Interviewer: The target is an IclR family transcriptional regulator from Actinomycetes, possibly a single domain: MAELNTVLGKIMAVLNAYGVDDDELGFAELQRRTGLPKATLHRLLGDLTEVRLLDQASRGYRLGGHLFQLGLRAAAERGLVEVAIPYLEDLYERTHETVHLGLREGHEVVYAAKLGGHRQASSPSRLGGRLPLHATAIGKALLALAPSDVQAAVLAAPLTRRAPRTVVAPGILRRQLEAIAETGVAYEFEESQVGLACVASPVLDGDQVVAAVSVAGPAERFDPRAHAASVHAAASGIALTLARRARLVER

The starting minibinder is: MVEERAYNLDNAMILFYMPMGEGLSEDEIKELAELLASDFNPDKTEEERKEARKKFRELLRELQ

How does it sit?

Designer: All structures and binding effects here are predictions, not experimental findings. The binder's three helices lie mainly against the target helix spanning A228 to R247. Binder L15, L36, F40, F56 and L60 pack along it, while binder R53 and R57 reach target E182.

Interviewer: Would A6V with L36F strengthen the binder's grip?

Designer: Binder A6 grazes target R225 and A226, and L36 rests on target H232 and A233. No, the predicted grip weakens. No reliable pose emerges, so crowding by the new ring is only a guess.

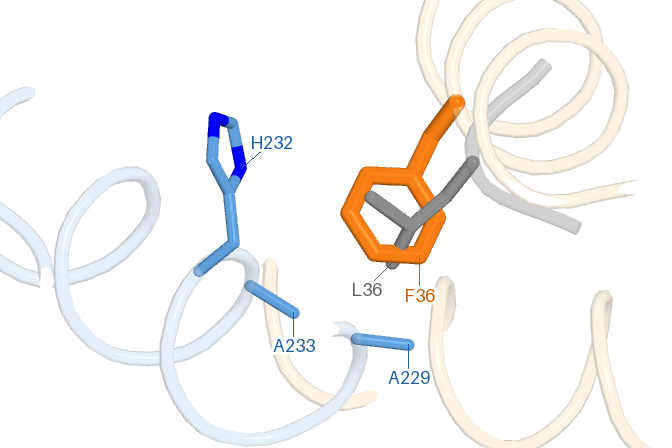
L36F beside target H232 and A233, with the old side chain gray, the new one orange and target residues blue. Throughout, dashed lines are the polar contacts of just the one model drawn; the description keeps to bonds found in a majority of the models.

Interviewer: Is the L15D, M20H, R53L variant a better binder than the baseline, our best design so far?

Designer: L15 contacts target A233, M20 contacts target L240, and R53 forms a salt bridge with target E182. No, it is predicted to be far poorer, with no dependable placement. Losing both nonpolar packing and a charge pair may explain that.

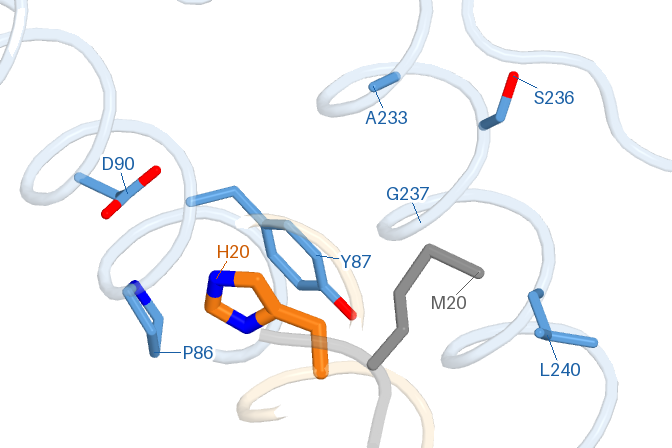
M20H near target Y87, G237 and L240.

Interviewer: Verdict on Y7V with R53L?

Designer: Y7 lies on target A229, and R53 meets target E182 and T183. Strongly detrimental, as modelled, and the pose is uncertain. The missing salt bridge is again a suspect, though Y7V could contribute.

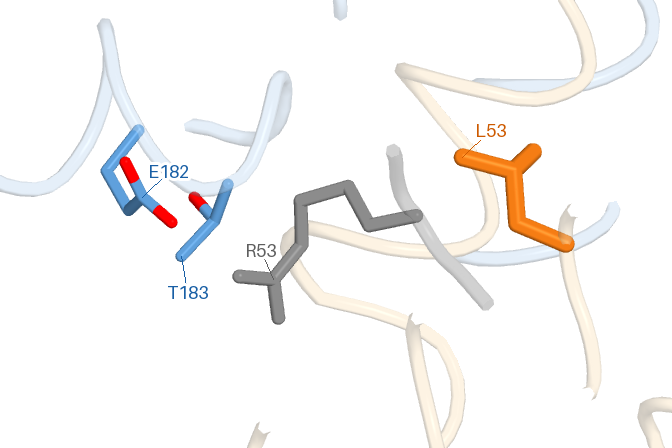
R53L beside target E182 and T183.

Interviewer: Would Y7F, E22Q and F56H tighten the grip?

Designer: Y7 touches target A229, E22 brushes target R244, and F56 presses against target H232 and S236. No, predicted binding weakens. Q22 gains hydrogen bonds to target T241, R244 and the G237 backbone, but F7 loses steady contact and H56 hardly reaches its partners. The lost packing may outweigh those gains.

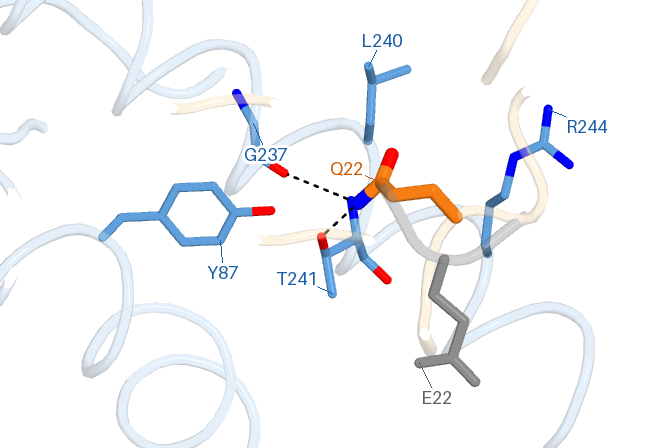
E22Q among target G237, L240, T241 and R244.

Interviewer: Does R53I with R57Y make a better binder?

Designer: R53 pairs with target E182, and R57 hydrogen-bonds to the backbone of target A181 and E182. No, it is expected to be much poorer. Its placement is unresolved, but neither replacement offers arginine's charge or multiple hydrogen-bond donors, which this patch probably prefers.

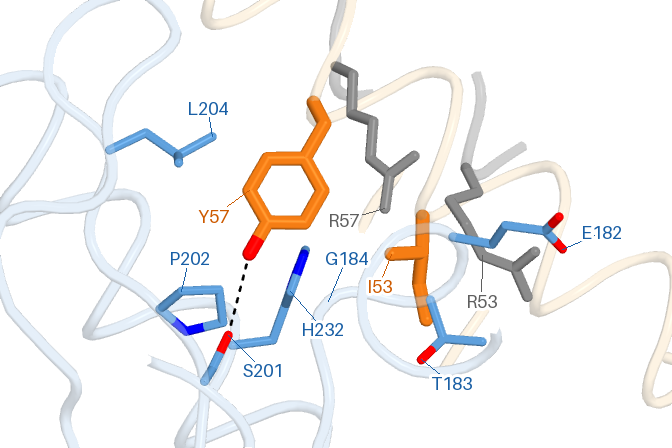
R53I and R57Y near target E182, T183 and G184.

Interviewer: Verdict on I14S?

Designer: I14 only skims target R94. Neutral, by prediction, so the starting design remains the baseline. Binder S14 and N11 gain hydrogen bonds to that arginine, perhaps offset by binder L63 losing its backbone bond to target R244.

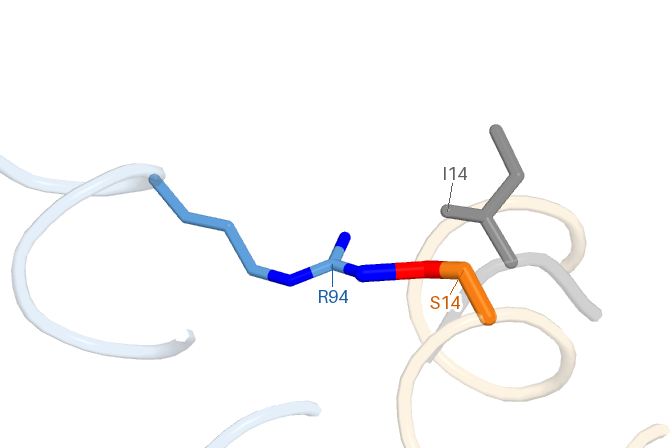
I14S beside target R94.

Interviewer: Would F56L with L63E strengthen binding?

Designer: F56 covers target H232 and S236, and the L63 backbone bonds to target R244. No, computed binding weakens greatly, leaving no trustworthy pose. Leucine may cover less surface than the ring, but the two effects cannot be separated.

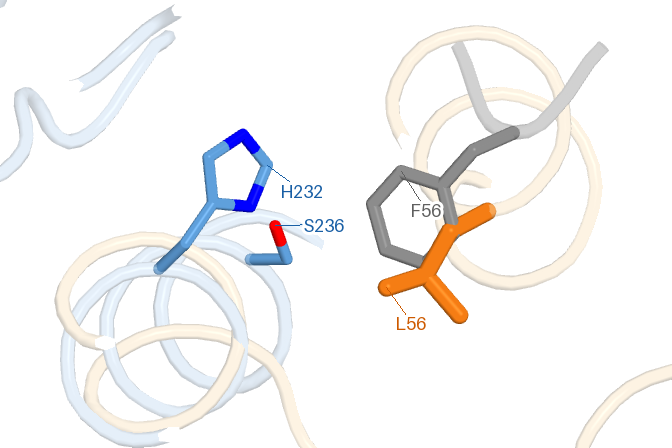
F56L beside target H232 and S236.

Interviewer: Is the L15E, F16Q, L24F variant better than the baseline?

Designer: L15 sits on target A233 and L24 on target L240, while F16 has no lasting target contact. No, it is predicted to bind far worse, without a settled pose. Putting a charge against a nonpolar alanine is one plausible cost.

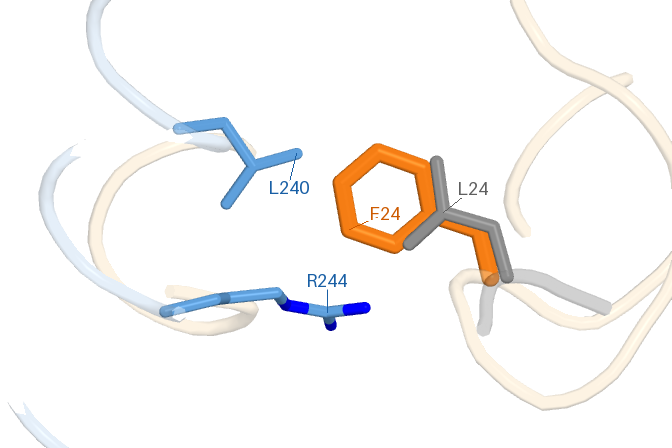
L24F near target L240 and R244.

Interviewer: Verdict on P19L?

Designer: P19, in the binder's first helix, makes no consistent target contact. Strongly beneficial in the prediction, so this becomes the baseline. L19 packs against target L240. Binder L15 adds target Y87 and A234, and binder E22 adds target T241, although binder G23 loses its bond to target R244. Proline lacks the backbone hydrogen that helices use for bonding, so leucine may regularize the helix while adding nonpolar contact.

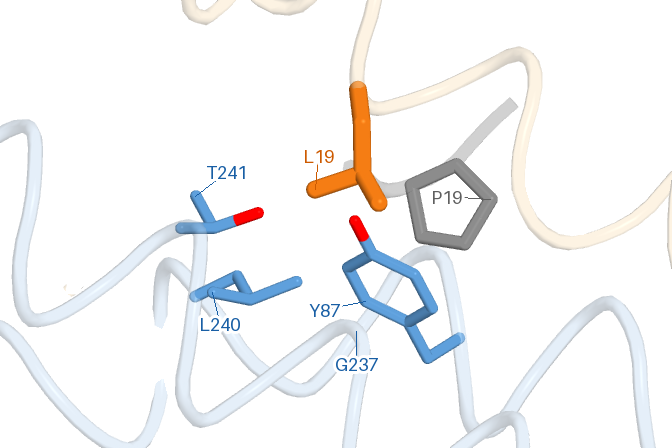
P19L among target Y87, G237, L240 and T241.

Interviewer: Would F56M strengthen this baseline's grip?

Designer: F56, in the third helix, leans on target H232 and S236. No, the modelled grip is far weaker and the pose unreliable. A flexible chain apparently cannot replace the flat ring.

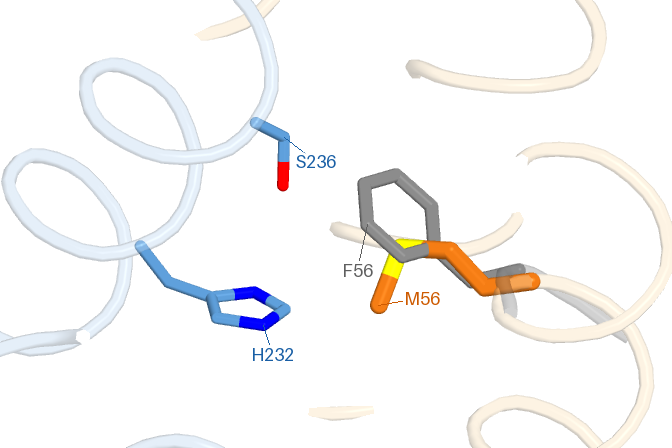
F56M beside target H232 and S236.

Interviewer: Is the M18L, F40V variant a better binder?

Designer: M18 contacts target P86, Y87 and D90, and F40 nestles among target V185, A228, A229 and H232. No, it is predicted to be much poorer. L18 keeps only target Y87, and V40 just grazes target A229. Both replacements probably lack the necessary reach.

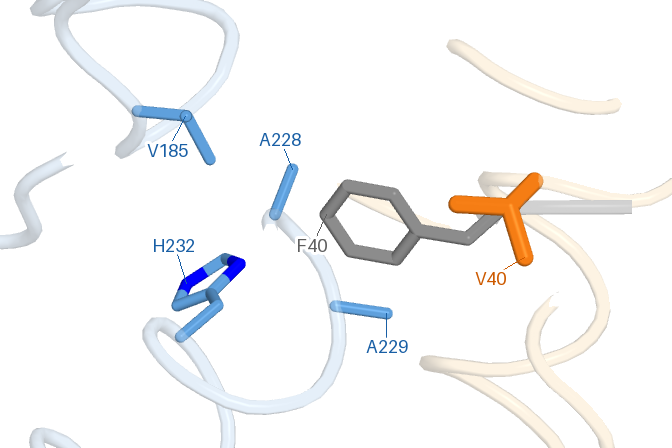
F40V among target V185, A228, A229 and H232.

Interviewer: Verdict on F56I?

Designer: The baseline ring still meets target H232 and S236. Strongly detrimental, as computed. I56 scarcely touches the histidine and loses the serine, suggesting that shape matters here beyond being nonpolar.

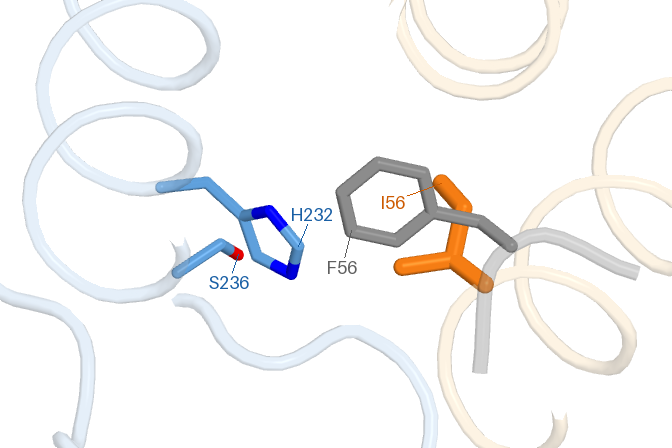
F56I beside target H232 and S236.

Interviewer: Would E22K with K50M improve the grip?

Designer: E22 now touches target T241, bonds through its backbone to target R244 and forms a salt bridge with target R245. K50 brushes target E182. No, predicted binding falls sharply. K22 merely packs against target R244, and M50 stays marginal. Reversing a charge beside two arginines is the likelier cause, though it is not isolated.

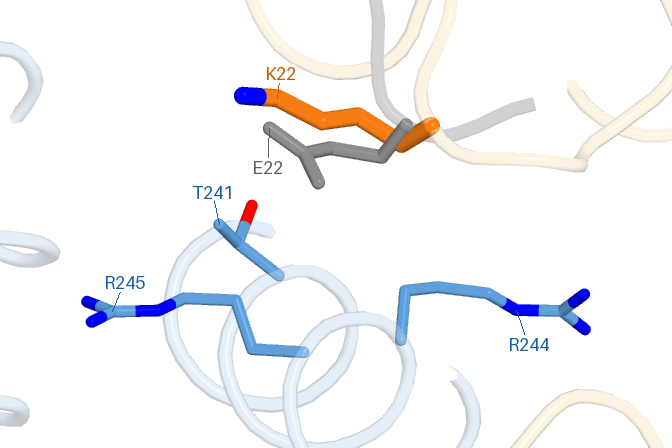
E22K near target T241, R244 and R245.

Interviewer: Is the A12L, L36E variant better than the baseline?

Designer: A12 has no stable target contact, and L36, in the second helix, rests on target H232 and A233. Yes, it is predicted to be better, and both mutations carry forward. L12 reaches target A229. E36 keeps the packing and hydrogen-bonds to target H232 and the A233 backbone. Either could help, despite some polar contacts lost from the binder's third helix.

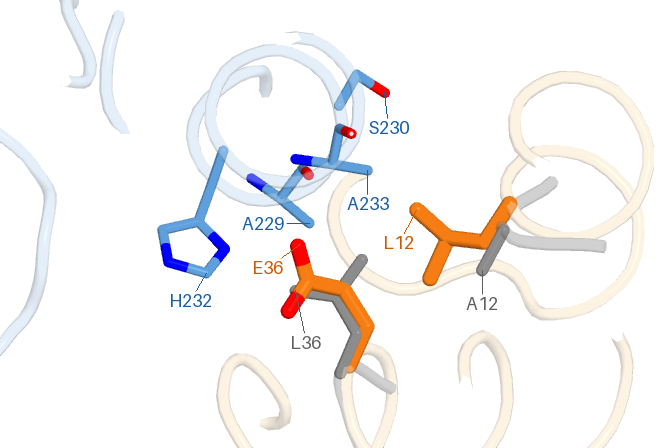
L36E and A12L near target A229, H232 and A233.

Interviewer: Verdict on I14S, L15M and Q64A?

Designer: I14 skims target D90 and R94. L15 contacts target Y87, S230, A233 and A234, and Q64 lies on target L240 and A243, its backbone bonding to target R247. Beneficial, by prediction, so all three stay. S14 hydrogen-bonds to target R94, M15 trades target Y87 for L91 and R94, and A64 keeps only the backbone bond. Methionine's reach may help, since I14S alone is neutral in the starting design, but no single mutation can take the credit.

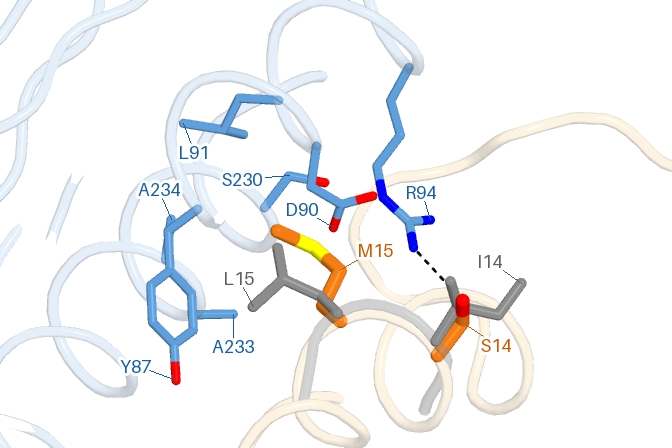
L15M and I14S near target L91, R94, A233 and A234.

Interviewer: Which design is best overall?

Designer: The one carrying A12L, I14S, L15M, P19L, L36E and Q64A, predicted to bind far better than the start: MVEERAYNLDNLMSMFYMLMGEGLSEDEIKELAELEASDFNPDKTEEERKEARKKFRELLRELA

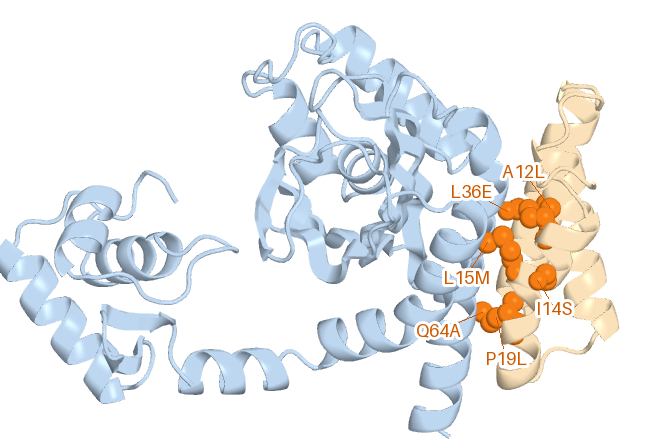
The final complex, with the target pale blue, the binder pale orange and mutated side chains as orange spheres.

Interviewer: What does this target want from a binder?

Designer: The predictions favor nonpolar coverage of the target helix from A229 to L240. Single mutations give the clearest support to binder L19 and F56. Grouped mutations suggest a large ring at binder position 40, leucine at 12, and methionines at 15 and 18.

They also favor complementary polar groups: binder E22 by target R245, binder E36 by target H232, and binder R53 and R57 by target E182. They disfavor proline at 19 and replacing F56, and, less certainly, shrinking F40, putting an acid at 15 or lysine at 22, or removing those two binder arginines.